The target is sulfurtransferase TusE.

Target sequence: MLIFEGKEIETDTEGYLKESSQWSEPLAVVIAENEGISLSPEHWEVVRFVRDFYLEFNTSPAIRMLVKAMANKFGEEKGNSRYLYRLFPKGPAKQATKIAGLPKPVKCI

Starting nanobody, numbered sequentially along the chain: QVQLVESGGGLVQAEGSLRLSCLVSGDTIHYFAMGWYRQAPGKQREFVARILEYSPPKYADSVRGRFTISKDNSKKTLYLQMGSLQPEDTAVYYCRLDGFRDYWGQGTQVTVSS

Here is the predicted structure of the unmutated complex.
């Protein structure tokens, strides 16, 4: 479904990786470009949290959890939905999870 | 799954000091608020102290100036330094992590004798 370093990487029709073990930070950049996003350090703060959360809890965080975690770690300027939607305009939970190479999010945790 | 294990409780004389520790499993400790609560026999659990990465700590009025909350992310440990202890501080002390759910330890008994 997408080409990375000359290899076909399988994704679903929405662009989520079918095999999370294929993920790498360079691949995340390609996934983000397909989402219309140029990854900045601020994007990476969120993507890394999503990966840490998934590895610990085996589920992806919803928007409420993203806001809570970003506010606690980085302060209210980065811990609000307006900021997160500016980074991920089509939905922070969905886009950050996709870029993190993780399964499509379920309902809010 | 997050697990919290408190330690450092015990029997101490009035005006004495104790340091409580709470070991946290997992790597997401620095994303979540943590705190200490206590419950005396026959009473409701009450707030003692809370710490966030980006904000100053908050304390209950009854412990302000006597207790200090801190944490060490590299050791995954939350601390409560308790000084000037009084008999009314006698309680089971609980560690809390405010993650995607509330996580609580099993508690550690603190007994302050007169």
């Amino acid at each position: 479904m997408l080409i990375f370093e000359g290899k076909e990487i399988e994704t679903d029709t929405e662009g989520y990786l079918k095999e999370s073990s294929q993920w790498s930070e360079p691949l995340a950049v390609v996934i983000a470009e397909n989402e219309g996003i140029s990854l900045s350090p601020e994007h990476w703060e969120v993507v890394r949290f999503v990966r840490d959360f998934y590895l610990e809890f085996n589920t992806s965080p919803a928007i409420r959890m993203l806001v809570k975690a970003m506010a606690n770690k980085f302060g209210e300027e980065k811990g609000n939905s307006r900021y997160l939607y500016r980074l991920f305009p089509k939905g922070p939970a969905k886009q950050a999870t996709k870029i993190a190479g993780l399964p499509k999010p379920v309902k809010c945790i | 799954q997050v697990q919290l294990v408190e330690s450092g409780g015990g029997l101490v004389q009035a005006e004495g000091s104790l340091r409580l520790s709470c070991l946290v499993s997992g790597d997401t400790i620095h994303y979540f608020a943590m705190g200490w609560y206590r419950q005396a026999p026959g009473k409701q659990r009450e707030f003692v102290a809370r710490i966030l990465e980006y904000s100053p700590p908050k304390y209950a009025d009854s412990v302000r100036g006597r207790f200090t909350i801190s944490k060490d992310n590299s050791k995954k440990t939350l601390y409560l330094q308790m000084g000037s202890l009084q008999p009314e501080d006698t309680a089971v002390y609980y560690c809390r992590l405010d993650g995607f759910r509330d996580y609580w330890g099993q508690g550690t008994q603190v007994t302050v004798s007169s």

Structures and binding changes alike are computed, not measured, and reflect how favorable each variant's interface is predicted to be.

## Mutant 1

On this prediction, mutating binder Tyr31 to Phe and Phe100 to Ile would make binding much weaker. In the parent sequence (the best design so far), Tyr31 of CDR1 lies against target Phe49, Ala69 and Lys73, hydrogen-bonds to Asp52 and has a backbone hydrogen bond with Asn72. Phe100 of CDR3 rests on a hydrophobic patch formed by target Phe53, Phe57 and Met65. The mutant cannot be placed reliably on the target, and this pair alone does not show which mutation is responsible.

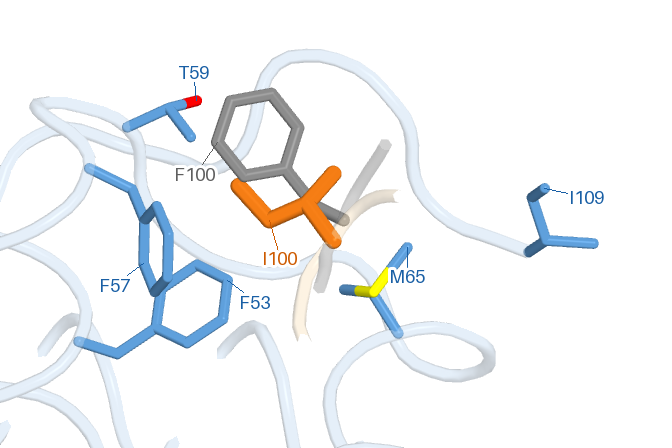
Binder Phe100 to Ile, with the old side chain in gray, the new one in orange, and target residues including Phe53, Phe57 and Met65 in blue. In every panel, a dashed line is a polar contact in that particular model; some don't hold up in repeat predictions, and the text doesn't count them.

## Mutant 2

With Tyr31 to Phe alone, predicted binding to the target is severely impaired. The binder keeps its aromatic ring but loses the hydroxyl, and no dependable binding mode emerges. In this parent sequence, the hydrogen bond to target Asp52 probably helps hold CDR1 in position.

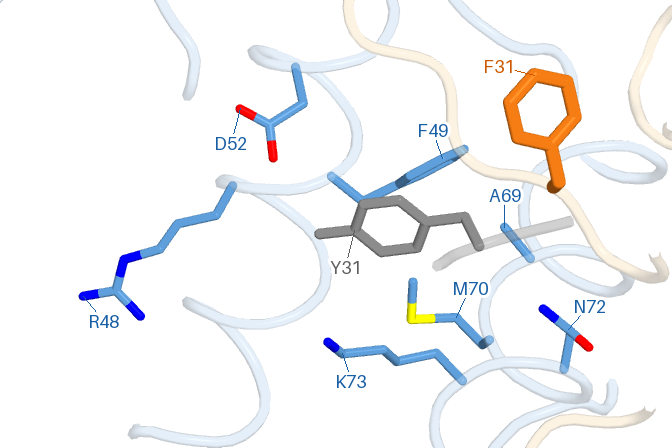
Binder Tyr31 to Phe, overlaid on the parent structure near target Phe49, Asp52, Ala69 and Lys73.

## Mutant 3

This mutant carries Phe32 to Thr in CDR1; its modelled binding is diminished. Binder Phe32 shares the target's Phe53, Phe57 and Met65 patch with CDR3 and has a backbone hydrogen bond with target Asn72. The mutant's placement is uncertain, but a small, polar threonine would presumably cover less of this nonpolar surface.

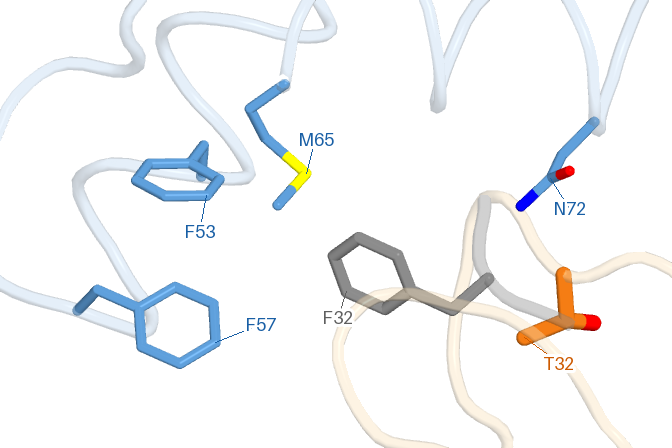
Binder Phe32 to Thr beside target Phe53, Phe57, Met65 and Asn72.

## Mutant 4

The binder is changed by Asp98 to Leu and Gly99 to Pro, both in CDR3. The predicted result is impaired binding. Both original residues engage target Lys68, the aspartate through a salt bridge and the glycine through a backbone hydrogen bond. Leucine cannot pair with the lysine's charge, and proline restricts the backbone. Either could matter, and the modelled complex is too uncertain to show what replaces these contacts.

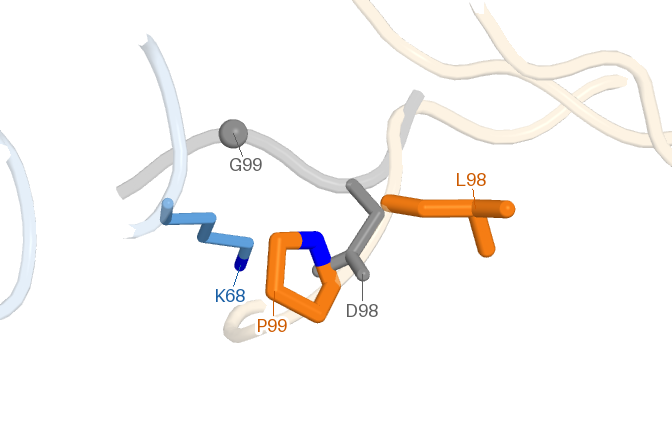
Binder Asp98 to Leu and Gly99 to Pro, overlaid on the parent structure beside target Lys68.

## Mutant 5

Should binder Phe100 to Ile be made alone, recognition of the target is expected to deteriorate sharply. The parent's ring contacts target Phe53, Phe57 and Met65, whereas the mutant has no well-defined position. Since isoleucine is also hydrophobic, the patch seems to need the reach or flat face of the ring. Each mutation in mutant 1 is thus damaging by itself in the starting sequence.

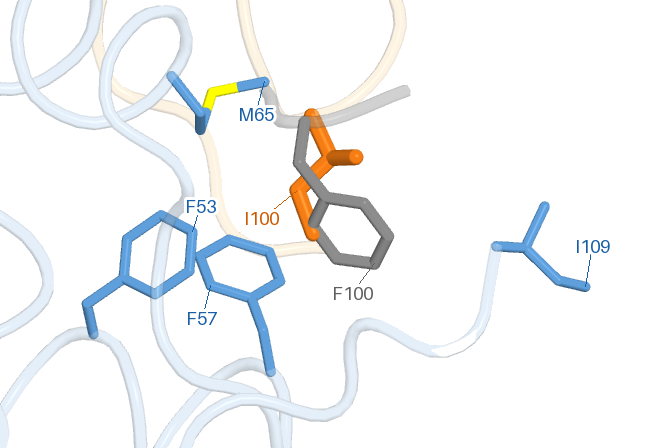
Binder Phe100 to Ile beside target Phe53, Phe57, Met65 and Ile109.

## Mutant 6

The expectation is that Tyr54 to Leu in CDR2, together with Tyr103 to Thr in CDR3, greatly weakens binding. Binder Tyr54 lies against target Phe74 and Gly75 and shares a main-chain hydrogen bond with Asn72, while binder Tyr103 only grazes target Phe57. Loss of the more engaged ring at position 54 is the likelier cause, although the mutations are not separated and the new contacts cannot be assigned.

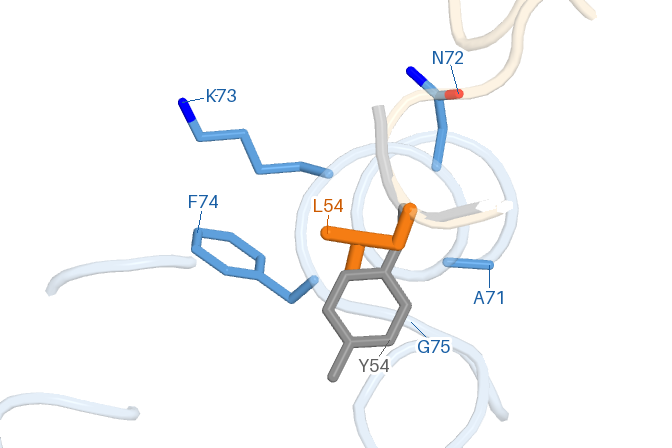
Binder Tyr54 to Leu, overlaid on the parent structure near target Asn72, Phe74 and Gly75.

## Mutant 7

On this prediction, Thr28 to Asn in CDR1 and Gly99 to Ala in CDR3 would make binding far weaker. Binder Thr28 sits against target Asp52 and Glu56, with both backbone and side-chain hydrogen bonds to the glutamate. Asparagine may fit this site poorly, or alanine's methyl group may disturb the backbone that meets target Lys68. No trustworthy complex is available to distinguish these possibilities.

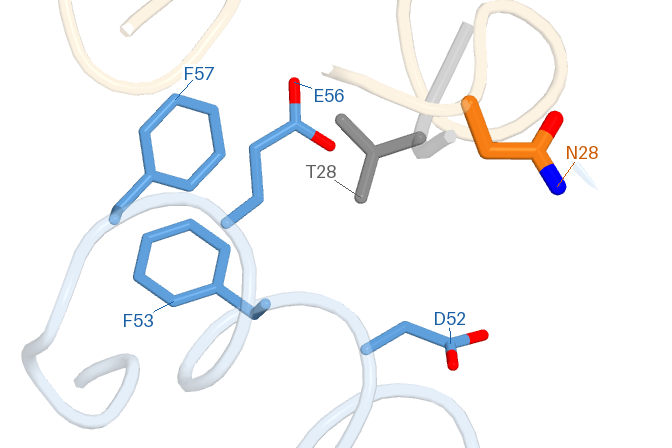
Binder Thr28 to Asn, overlaid on the parent structure near target Asp52, Phe53, Glu56 and Phe57.

## Mutant 8

With Asp27 to Ser and His30 to Ser, both in CDR1, predicted binding is improved. Binder position 27 exchanges a backbone hydrogen bond with target Glu56 for a glancing contact with Phe57. Position 30 gives up a hydrogen bond to target Lys73 and gains a backbone hydrogen bond with Asn72.

Neighboring contacts change too. Binder Tyr31 loses its hydrogen bond to target Asp52 and now meets Phe53, Glu56 and Phe57. Binder Val2 and Thr28 lose their packing against target Phe57 and Asp52, respectively. The smaller serines may let the ring at position 31 settle onto the aromatic patch, and removing a negative charge near target Glu56 may also help. Neither mutation can be credited alone, and both are carried forward as the new parent sequence.

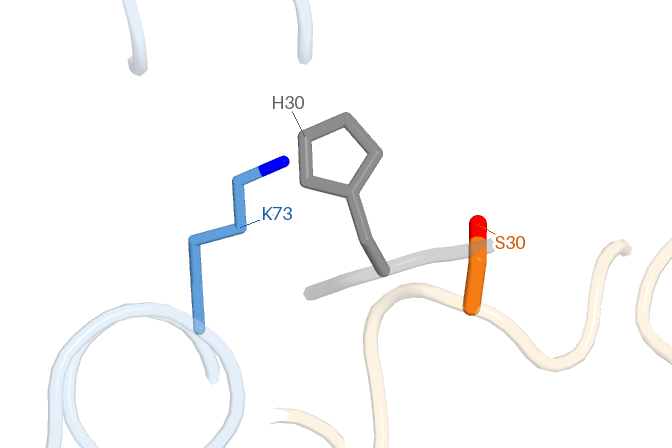
Binder His30 to Ser beside target Lys73.

## Mutant 9

This mutant carries Asp98 to Gln in CDR3; its computed binding is greatly diminished. Binder Asp98 lies against target Lys68 and forms a salt bridge with it, whereas glutamine makes only marginal contact. Because glutamine is polar but neutral, the result suggests that the negative charge matters here, though the added length may also contribute.

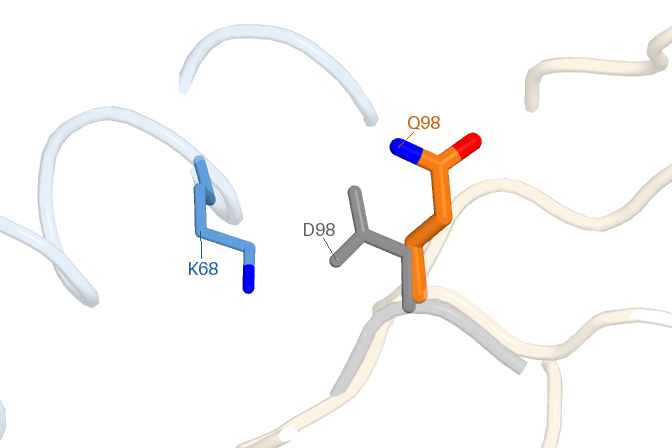
Binder Asp98 to Gln beside target Lys68.

## Mutant 10

The binder is changed by Gly99 to Trp. A large loss of binding is predicted to follow. The glycine makes a backbone hydrogen bond with target Lys68, and the mutant finds no convincing orientation. A bulky indole between binder Asp98 and Phe100 probably crowds the interface or prevents a loop conformation that glycine allows.

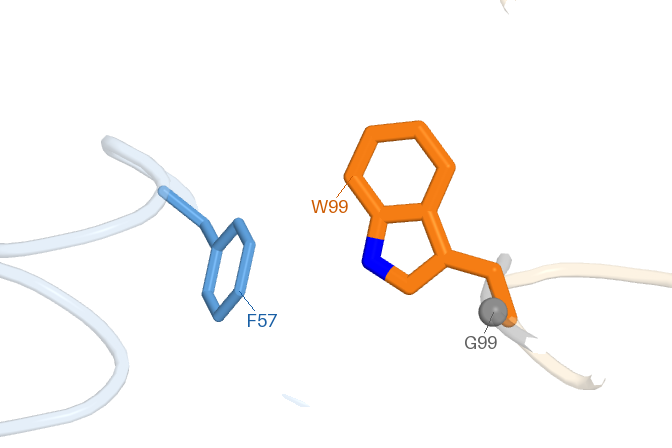
Binder Gly99 to Trp beside target Phe57.

## Mutant 11

Should binder Tyr31 to Arg and Phe100 to Leu be made, recognition is predicted to deteriorate markedly. In the parent sequence, Tyr31 contacts target Phe49, Phe53, Glu56 and Phe57, while binder Phe100 covers target Phe53, Phe57, Thr59 and Met65. The mutant's contacts are unresolved. It removes two rings from a largely nonpolar surface and introduces a charge, which plausibly explains the loss without showing each mutation's share.

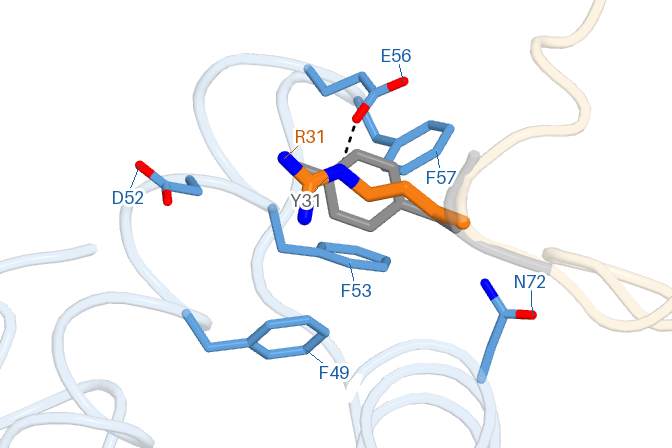
Binder Tyr31 to Arg among target Phe49, Asp52, Phe53, Glu56 and Phe57.

## Mutant 12

The prediction is that binder Tyr54 to Ile with Phe100 to Tyr weakens binding severely. Tyr54 in the parent sequence runs along target Lys73, Phe74 and Gly75, with its main chain bonded to Asn72. A branched isoleucine may disrupt this arrangement, while the new hydroxyl at binder position 100 may be costly to bury near target Phe53 and Met65. Both explanations are tentative, as the pair yields no reliable complex.

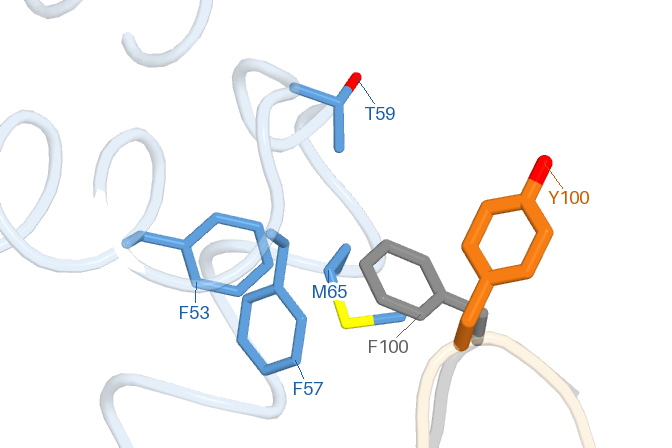
Binder Phe100 to Tyr, overlaid on the parent structure near target Phe53, Phe57, Thr59 and Met65.

## Mutant 13

On this prediction, binder Tyr31 to Phe, now alongside Ser27 and Ser30, would make binding stronger. The ring retains its contacts with target Phe49, Phe53, Glu56 and Phe57 and adds packing against Asp52. The backbone hydrogen bond with target Asn72 persists.

The same mutation is strongly unfavorable in mutant 2, where the parent's tyrosine hydrogen-bonds to target Asp52. That bond is already absent once the serines are present, so the hydroxyl has probably become a burden in a mostly hydrophobic site. Phe31 is carried forward into the parent sequence.

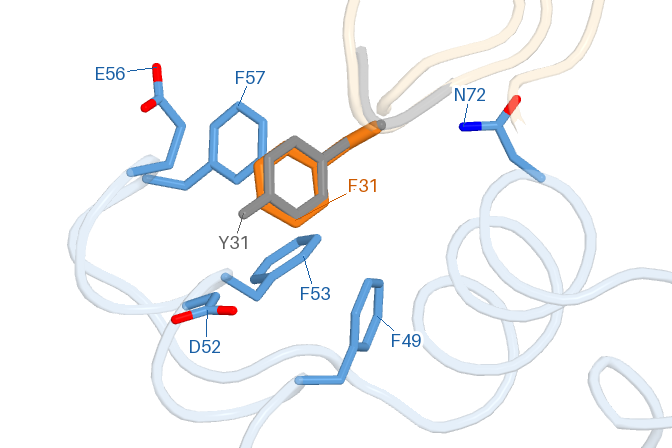
Binder Tyr31 to Phe among target Phe49, Asp52, Phe53, Glu56 and Phe57.

## Mutant 14

With Ser30 to His in CDR1 and Glu53 to Thr in CDR2, modelled binding is heavily impaired. The restored histidine keeps the backbone hydrogen bond with target Asn72. Threonine also hydrogen-bonds to Asn72 and preserves the main-chain pairing, but lacks the glutamate's packing against it. Elsewhere, binder Phe32 loses contact with target Phe53. These modest changes do not fully explain so large an effect, and neither mutation is isolated.

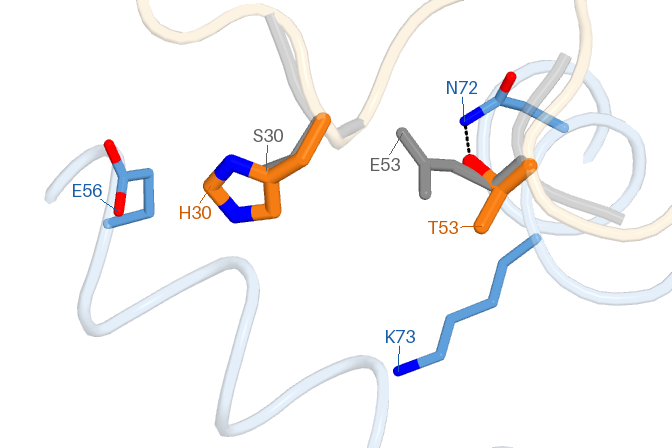
Binder Ser30 to His and Glu53 to Thr near target Glu56, Asn72 and Lys73.

## Mutant 15

This mutant carries Phe100 to Val; its predicted binding is diminished. The binder's valine still touches target Met65 but no longer reaches Phe53 or Phe57. A new contact between binder Phe32 and target Ala69 apparently does not compensate. As with isoleucine, a branched aliphatic side chain seems unable to span the patch.

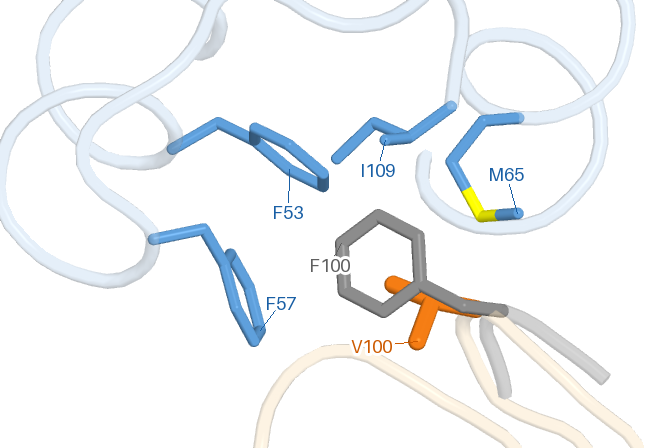
Binder Phe100 to Val beside target Phe53, Phe57, Met65 and Ile109.

## Mutant 16

The binder is changed by Thr28 to His. The computed consequence is much weaker binding. Threonine fits against target Glu56 and Phe57, whereas histidine keeps the Glu56 contact, adds a hydrogen bond to it and loses Phe57. A compact fit at the edge of the aromatic patch appears to be worth more than the extra polar interaction.

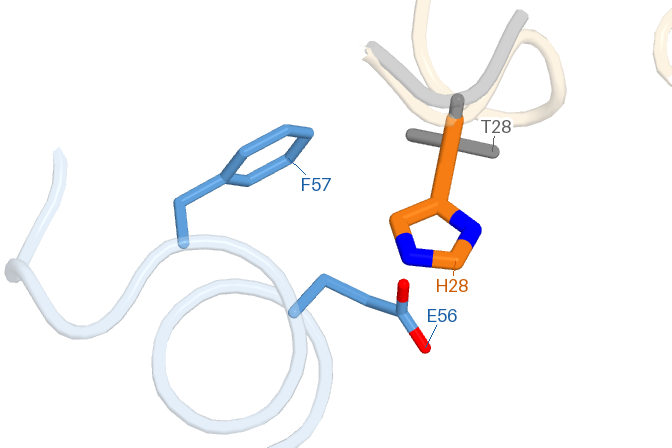
Binder Thr28 to His beside target Glu56 and Phe57.

## Final design and target preferences

The best design is mutant 13, which carries Asp27 to Ser, His30 to Ser and Tyr31 to Phe, all in CDR1. Its predicted binding is far better than that of the starting nanobody, and its interface is modelled with moderate confidence.

Final sequence: QVQLVESGGGLVQAEGSLRLSCLVSGSTISFFAMGWYRQAPGKQREFVARILEYSPPKYADSVRGRFTISKDNSKKTLYLQMGSLQPEDTAVYYCRLDGFRDYWGQGTQVTVSS

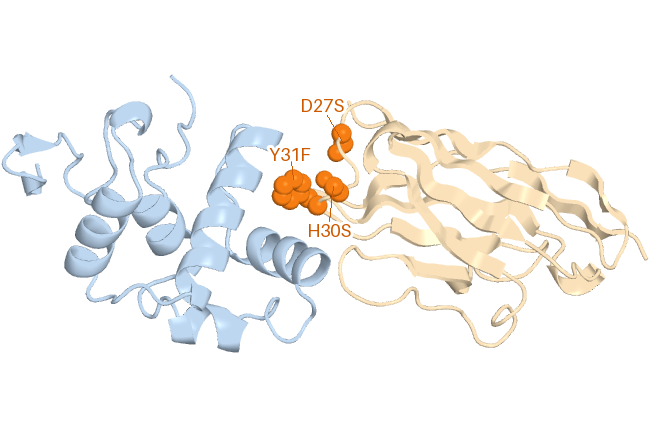
The whole final complex, with the target in pale blue, the binder in pale orange and the mutated side chains Ser27, Ser30 and Phe31 as orange spheres.

The predictions favor a binder that covers the hydrophobic helical surface of TusE (Phe49, Phe53, Phe57 and Met65) with phenylalanines at binder positions 31, 32 and 100. The preference at position 31 depends on its neighbors: phenylalanine does better alongside Ser27 and Ser30, and tyrosine does better in the starting loop, where it bonds to target Asp52.

Around this core, the predictions favor a compact Thr28 against target Glu56 and Phe57, and an acidic Asp98 followed by Gly99 at target Lys68. Target Asn72 anchors backbone hydrogen bonds from both CDR1 and CDR2. Binder Glu53 and the aromatic Tyr54 appear worth keeping there, although both are changed only in double mutants. The changes to avoid are replacing the core rings with smaller or branched side chains, neutralizing binder position 98, and adding bulk at positions 28 or 99.